The starting design is a nanobody that sits against a helix of its target, a phage head morphogenesis domain-containing protein from the Pseudomonas syringae group, and reaches across to a neighboring loop and strand.

Target sequence: MKRELDLKTQVSDEELNAMRMRNLEADIAEYSRLGFEVLYMHLSGLSSVSRRSHVERSGELFTGQEMIDWWSREENSVACRCSFAAVMVDQDGKPRSELLVTRVRQARDKWLAG

Starting nanobody: QVQLQESGGGLVQAGGSLRLSCAASGSTSGIRSTGWYRQAPGKLRELVAAIMSSGFTKYADSVKGRFTISRDNAKNTVYLQMNSLKAEDTAVYYCNAFKARGYDEDDYWGQGTQVTVSS

Here is the predicted structure of the unmutated complex.
Amino acid sequence: MKRELDLKTQVSDEELNAMRMRNLEADIAEYSRLGFEVLYMHLSGLSSVSRRSHVERSGELFTGQEMIDWWSREENSVACRCSFAAVMVDQDGKPRSELLVTRVRQARDKWLAG
Amino acid sequence: QVQLQESGGGLVQAGGSLRLSCAASGSTSGIRSTGWYRQAPGKLRELVAAIMSSGFTKYADSVKGRFTISRDNAKNTVYLQMNSLKAEDTAVYYCNAFKARGYDEDDYWGQGTQVTVSS
Repeated sequence: MKRELDLKTQVSDEELNAMRMRNLEADIAEYSRLGFEVLYMHLSGLSSVSRRSHVERSGELFTGQEMIDWWSREENSVACRCSFAAVMVDQDGKPRSELLVTRVRQARDKWLAG
Repeated sequence: QVQLQESGGGLVQAGGSLRLSCAASGSTSGIRSTGWYRQAPGKLRELVAAIMSSGFTKYADSVKGRFTISRDNAKNTVYLQMNSLKAEDTAVYYCNAFKARGYDEDDYWGQGTQVTVSS
């Protein structure tokens, strides 16, 4: 494995995580500024190279800080291609619409069974 | 750099309707929300309605049920449908776009369009 390939791979992972974190932080700030009640759903691409521990998070809801903390740990951010979506919730933290959450969890469960 | 151009303002009788448009051009990637603010003489600028890139919407209490914000992604345009207009809706309406922190500017504003509701 060439040294230049290793450097490009490390930079690419760092750049992707930096972009993901900027997008996450921007959404957290703007939803909060506008007074939305949201949680964040973790999204796996469900590919043949997806890590099982990351797939198991897919469809689950987290606070913005929990999402930041997860990807701030190198063991989670390295080679991670997962994303997120905001989900509007009621005062008890329950999704206002279950449709997207249900669809994502069903796709996750199918991947895990296969 | 985002340019916002408002249109659709004017004079209308109370109970009437207007549709405002906000066309965005330039570097529009990274926009997290687009919204409408208004400012009446002697008052502070206030949020009227906003639409997030996710499609979620927020309305000021004073306009809920009367105003609807929507987006046409193909035209990079956000609309404010204003129904059942009241004299207190008279103001200059400004379009605003917010981009992600750490990009260029946080906020971009249009020049404003006057809405005048006669009693």

Residues are numbered sequentially along each chain, not by an antibody scheme. Every structure and binding outcome described here comes from computational prediction, and none has been measured.

In the binder's CDR1, R32 forms a salt bridge with target D27 and touches N23 and A26, while binder S33 hydrogen-bonds to target E30. Framework Y37 hydrogen-bonds to target R33, and binder L47 and A50 rest on target L34. The CDR2 residues M52, S54, F56 and K58 cover a patch centered on target Y31 and F36, with F56 extending to the target strand at A86, V87 and M88. From CDR3, F98 lies against target E30.

## Trial 1: K58→V

Binder K58, replaced here by valine, lies along target F36 and hydrogen-bonds to the backbone of G35. Predicted affinity falls sharply, and the starting design stays. The variant has no reliable placement on the target, but a short, branched valine probably cannot match lysine's reach to this loop.

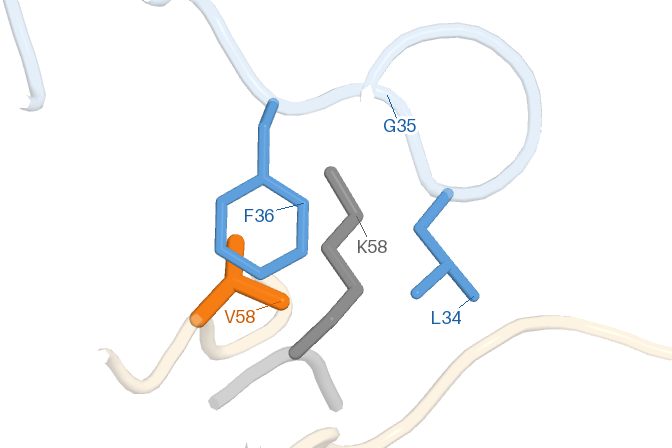
K58→V beside target L34, G35 and F36, with the old side chain gray, the new one orange and target residues blue. Here and below, any dashes link polar atoms that lie close in one sampled model; only those that persist from model to model count as bonds in the text.

## Trial 2: M52→W + F56→I

Both binder positions touch target Y31 and F36; M52 also meets target E30, and F56 the strand. The pair is strongly disfavored by the calculation and is dropped. No dependable complex emerges. Tryptophan may crowd the helix while isoleucine gives up a flat ring, but the effects cannot be separated.

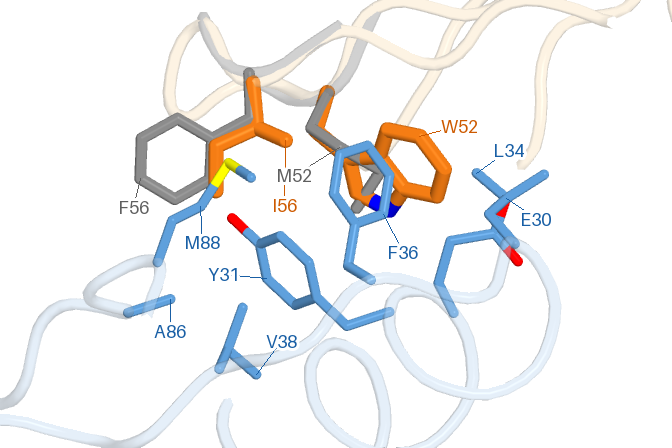
M52→W + F56→I laid onto the earlier pose, with target E30, Y31, F36 and M88 among the residues drawn.

## Trial 3: R32→N

Asparagine replaces the binder arginine that pairs with target D27 and hydrogen-bonds to N23. The variant is predicted to bind far worse and is set aside. Its position is uncertain, though the loss of both length and positive charge is a plausible cause.

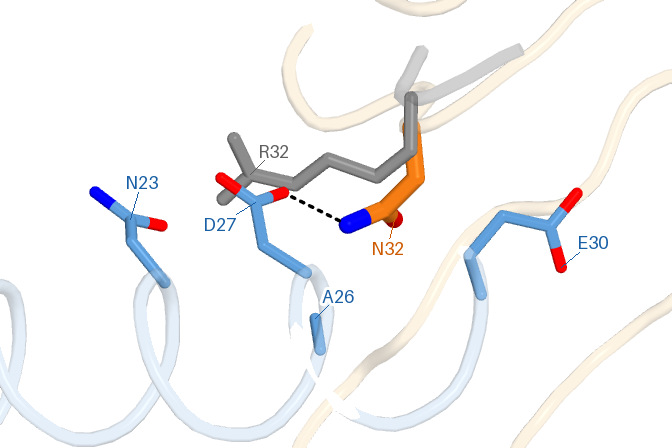
R32→N with target N23, A26, D27 and E30.

## Trial 4: M52→L + T57→I

Binder M52 nestles among target E30, Y31 and F36, whereas binder T57 only grazes F36. Predicted affinity decreases steeply, so the starting design remains the running best. The calculation finds no convincing arrangement. Branched leucine may fit less well than flexible methionine, although the replacement at 57 could also be responsible.

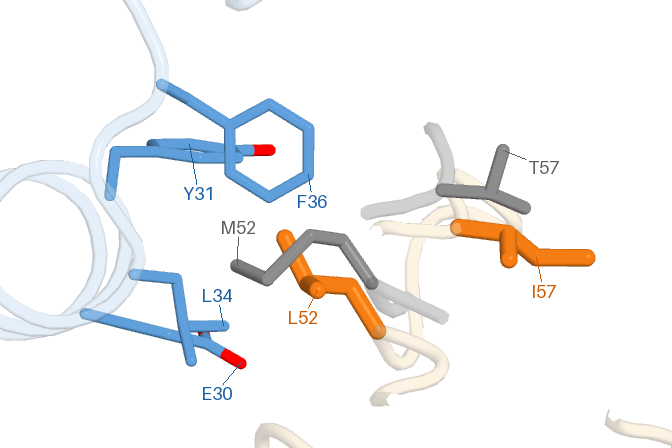
M52→L + T57→I with target E30, Y31, L34 and F36.

## Trial 5: F56→Y

This replacement adds a hydroxyl to the binder ring that spans target Y31, F36 and the strand. Predicted affinity rises, and Y56 enters the running best. The ring keeps most of its packing and gains a hydrogen bond to the backbone of target M88. The likely benefit is that one side chain now serves both the nonpolar patch and a polar backbone group at its edge.

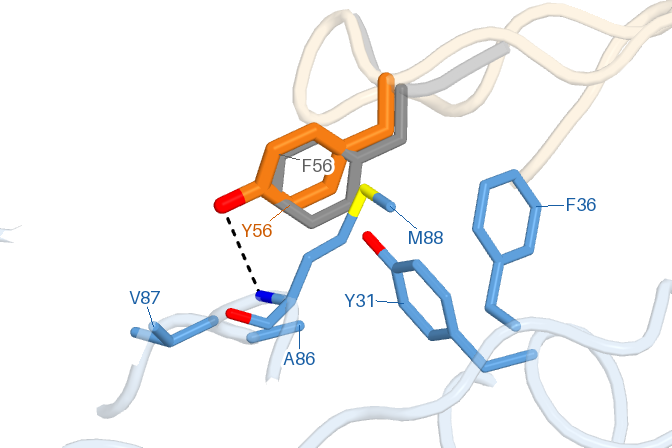
F56→Y with target Y31, F36, A86, V87 and M88.

## Trial 6: Y56→I

Isoleucine takes the place of binder Y56, which lies on target Y31 and F36 and bonds to the M88 backbone. The variant is far inferior by the score, and tyrosine stays. Without a trustworthy pose the reason is conjecture, but isoleucine offers neither an aromatic face nor a side-chain hydrogen bond.

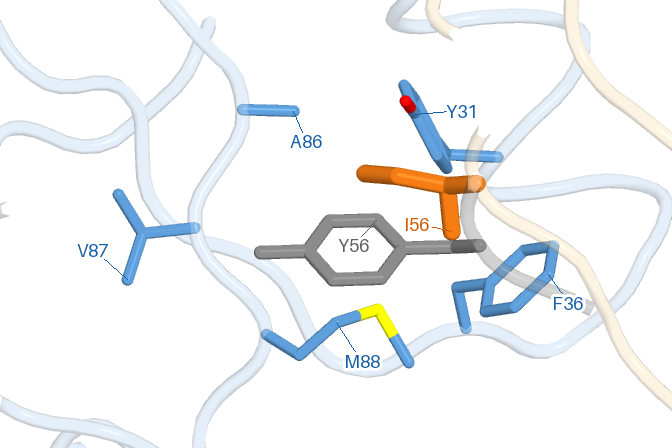
Y56→I with target Y31, F36 and the strand from A86 to M88.

## Trial 7: A50→P

Binder A50, in CDR2, touches target L34 and is changed to proline. The calculation favors the replacement, which joins Y56 in the running best. P50 reaches target F36 as well as L34. Elsewhere, binder Y56 adds a hydrogen bond to the target A86 backbone, and binder R32 and K58 settle against target A26 and G35, respectively. Proline's compact ring probably fills a small gap, and its restricted backbone may also steady CDR2.

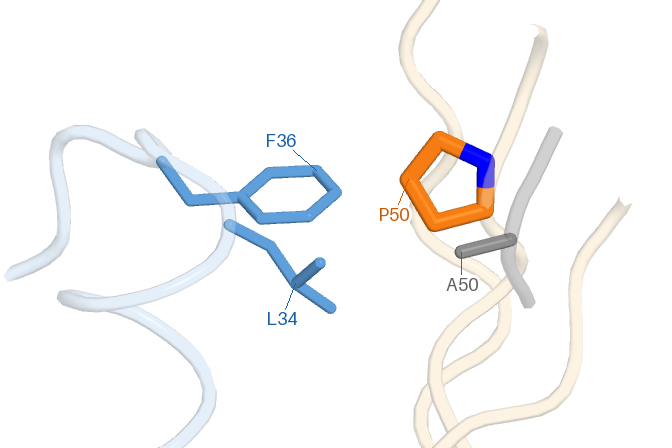
A50→P with target L34 and F36.

## Trial 8: P50→M

A longer, flexible methionine replaces the binder proline that meets target L34 and F36. Predicted affinity falls by a wide margin, so P50 is kept. M50 retains only the L34 contact, and binder K58 no longer rests on target G35. Extra length seems to disturb the close fit against the loop.

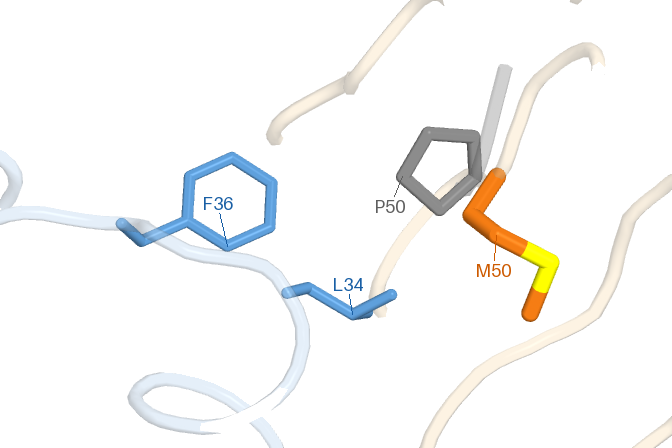
P50→M with target L34 and F36.

## Trial 9: Y56→W + F98→R

Binder Y56 bonds to the backbone of target A86 and M88, and binder F98 leans on target E30. The double replacement is predicted to bind much worse and is discarded. W56 covers the same patch but loses both hydrogen bonds. R98 gains a salt bridge with target E30, yet comes close to the positive charge of target R33, while binder K58 regains its bond to target G35. Lost hydrogen bonds, charge repulsion or both may outweigh the gains.

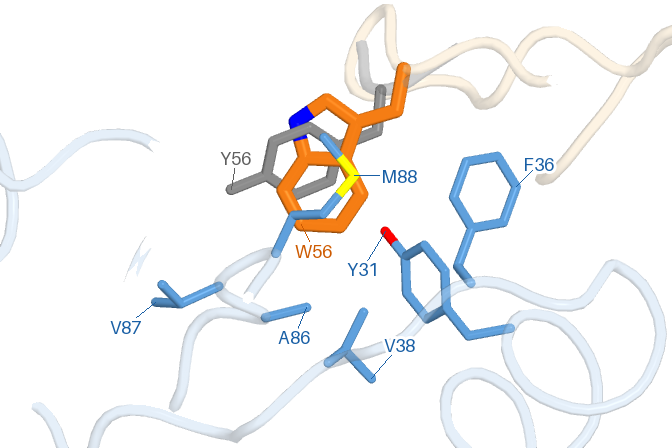
Y56→W with target Y31, F36, V38, A86, V87 and M88.

## Trial 10: P50→L

Leucine is placed where binder P50 contacts target L34 and F36. It is heavily disfavored by the calculation, and proline remains. The complex cannot be placed with confidence. Together with the methionine result, this suggests that the site has little room for a larger side chain, even a nonpolar one.

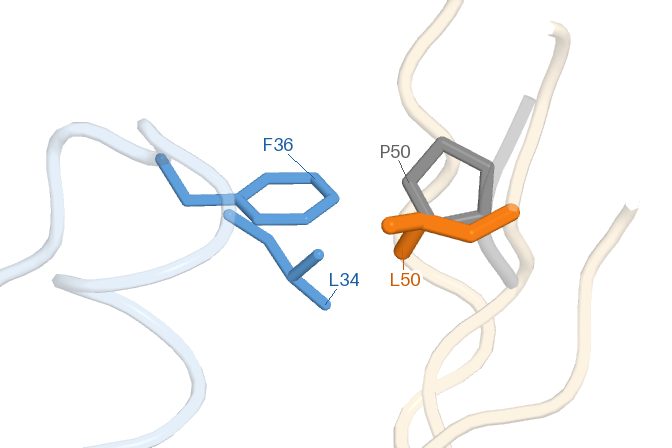
P50→L laid onto the earlier pose, with target L34 and F36.

## Trial 11: S54→E

Binder S54, a hydrogen-bond partner of target Y31, becomes glutamate. Predicted affinity decreases, and serine is retained. E54 still bonds to Y31 and also lies against it, but brings a negative charge near target D27. Binder R32 and M52 lose their packing against target A26 and E30, respectively. Repulsion from this acidic face of the helix is the likely cost.

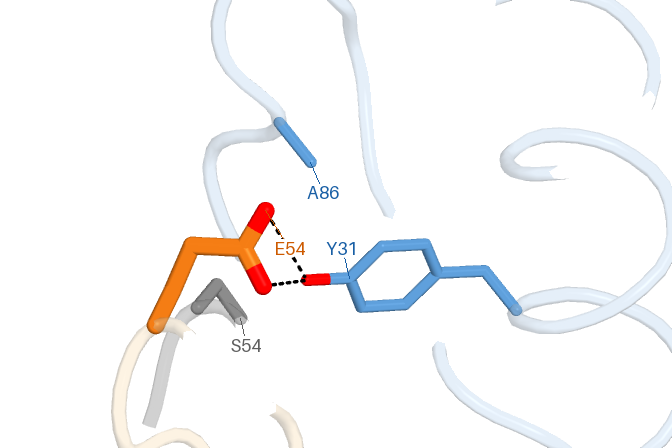
S54→E with target Y31 and A86.

## Trial 12: R101→L

Leucine replaces R101, a binder CDR3 residue with no lasting target contact. Predicted affinity is essentially unchanged, and the replacement is not adopted. L101 also stays clear of the target. Binder Y103 gains a hydrogen bond to target R22, without evident benefit.

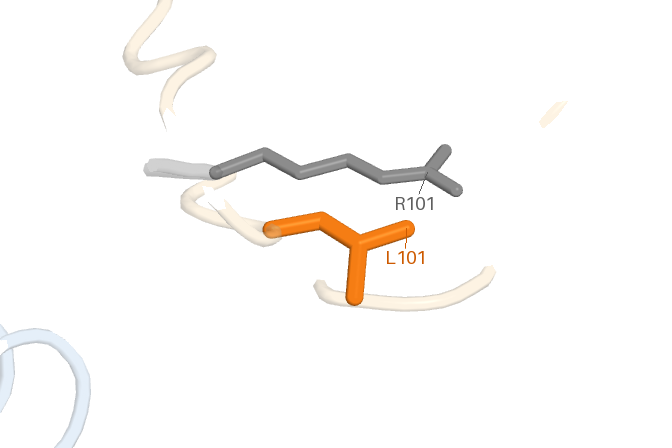
R101→L, with no target residue near enough to draw.

## Trial 13: A100→S

Serine adds a hydroxyl at binder A100, which just brushes target A26. The variant is level with the running best by the score, and alanine is kept. S100 is equally peripheral, which probably explains the indifference, although binder K58 picks up a hydrogen bond to the target G35 backbone.

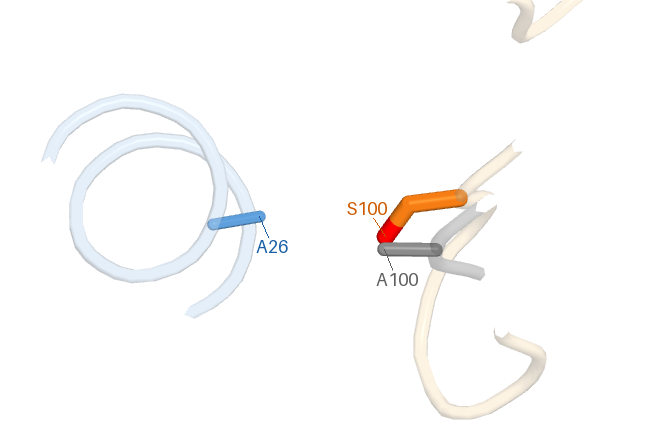
A100→S with target A26.

## Trial 14: Y56→I

Isoleucine again replaces binder Y56, now in the P50 design, where the tyrosine bonds to the backbone of both target A86 and M88. Predicted affinity falls steeply, and the running best stands. I56 touches target Y31, F36, A86 and M88 but makes neither bond. New hydrogen bonds from binder K58 to the backbone of target L34 and G35 do not compensate. Aliphatic contact appears to be a poor substitute for a ring here.

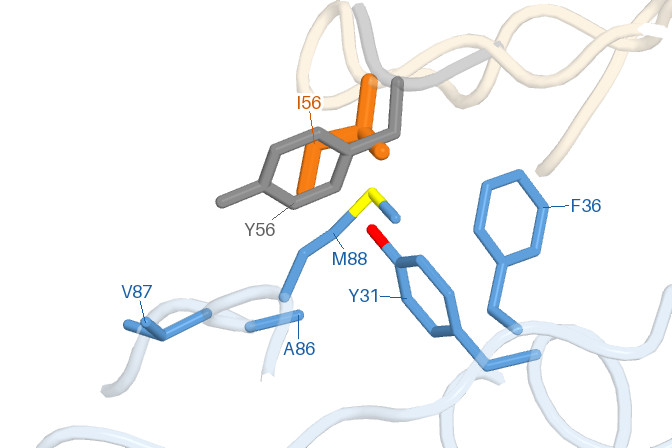
Y56→I with target Y31, F36, A86, V87 and M88.

## Trial 15: Y56→W + K58→I

These replacements remove the binder tyrosine bonded to the target strand and the lysine lying over target G35 and F36. The result is much inferior by the score and is not carried forward. W56 packs without the backbone bonds, and I58 reaches only F36. CDR1 contacts change too: binder R32 trades its bond to target N23 and its packing on A26 for a salt bridge with E30, against which binder S33 no longer packs. Either replacement could be the cause.

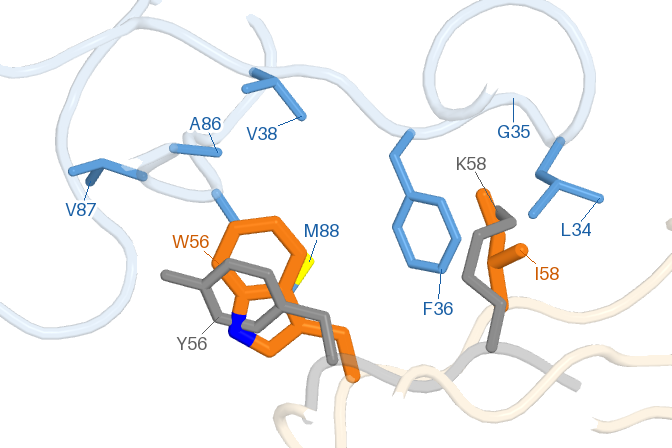
Y56→W + K58→I with target L34, G35, F36, V38 and A86 to M88.

## Trial 16: Y56→H

Histidine puts a smaller ring where binder Y56 covers target Y31 and F36 and bonds to the strand. Predicted affinity increases, and H56 joins P50 in the running best. It packs against target Y31, F36, A86 and M88 and hydrogen-bonds to Y31, while binder M52 loses a contact with target L34. The strand hydrogen bonds are therefore dispensable in the prediction. What tyrosine and histidine share, and what the site probably rewards, is a single flat ring with a polar group that finds a partner.

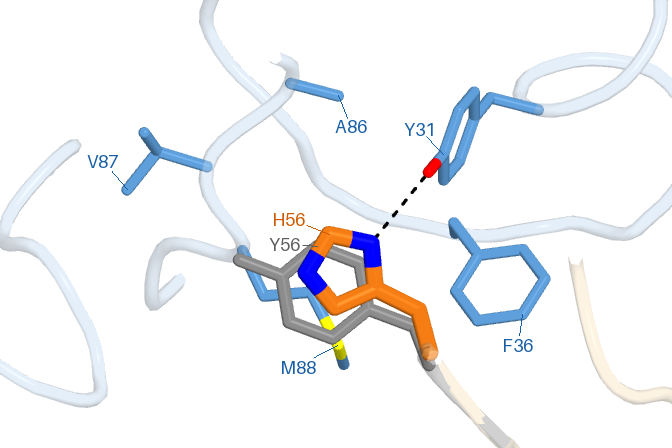
Y56→H with target Y31, F36, A86, V87 and M88.

## Trial 17: R101→L

Binder R101, still without a stable partner on the target, is changed to leucine in the H56 design. The variant is predicted to bind about as well, and arginine stays. Leucine makes no persistent contact either, consistent with a position outside the interface.

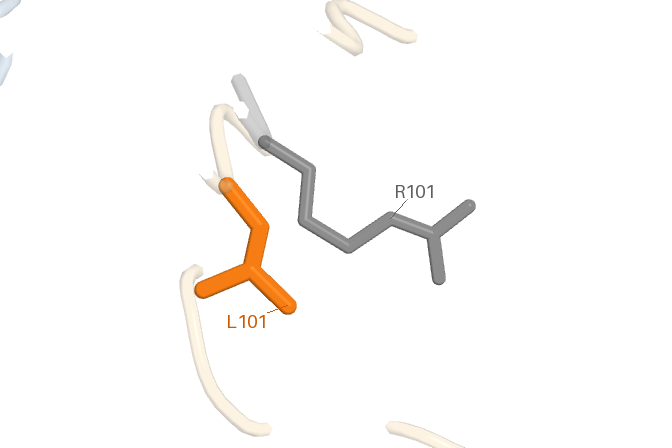
R101→L, with no target residue within drawing range.

## Trial 18: F98→V + A100→S

In the binder's CDR3, F98 rests on target E30 and A100 skims target A26. The pair is favored by the calculation, and both replacements are kept. V98 still touches E30, S100 has no consistent contact, and binder Y37 recovers its hydrogen bond to target R33. The earlier neutrality of A100→S points toward valine, which may leave more room near R33, but valine is never tested alone and the contacts do not settle the cause.

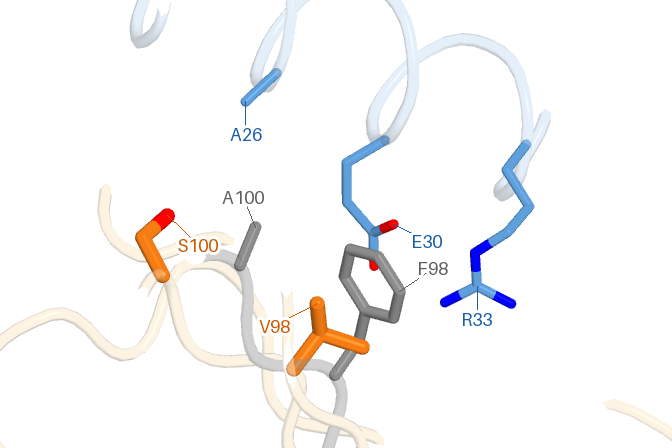
F98→V + A100→S with target A26, E30 and R33.

## The resulting design

The best design overall carries A50→P + F56→H + F98→V + A100→S. It is predicted to bind far better than the start, and its interface is modelled with confidence.

Final nanobody: QVQLQESGGGLVQAGGSLRLSCAASGSTSGIRSTGWYRQAPGKLRELVAPIMSSGHTKYADSVKGRFTISRDNAKNTVYLQMNSLKAEDTAVYYCNAVKSRGYDEDDYWGQGTQVTVSS

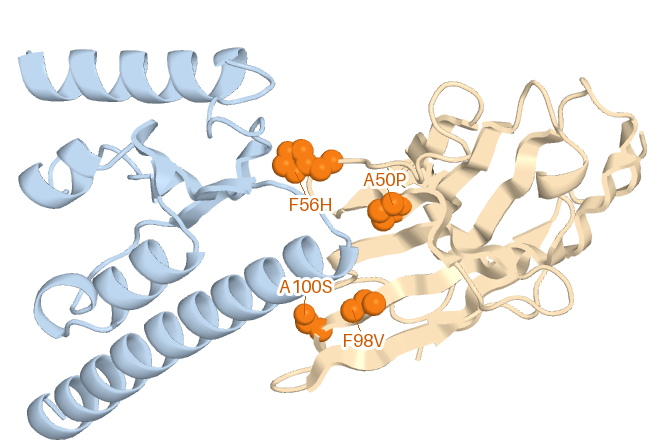
The whole final complex, with the target pale blue, the binder pale orange and the side chains that differ from the start as orange spheres.

## What the target wants

The predictions favor a closely fitted CDR2 over target Y31, L34, F36 and the adjacent strand. Binder position 56 does best with a single aromatic ring that can hydrogen-bond, histidine ahead of tyrosine and tyrosine ahead of phenylalanine. Position 50 prefers compact proline. Lysine is worth keeping at 58 and a small, neutral serine at 54. The same goes for methionine at 52, though it is replaced only in pairs.

Along the target helix, the predictions favor binder R32 opposite target D27. Binder S33, Y37 and L47, never varied, supply contacts to target E30, R33 and L34, respectively, and a small nonpolar valine suffices at binder position 98.

The calculations argue against isoleucine at binder position 56, methionine or leucine at 50, valine at 58, asparagine at 32, and a negative charge at 54 near target D27. Tryptophan at binder position 52 or 56 and arginine at 98, close to target R33, also warrant caution, although each is disfavored only in combination with another replacement.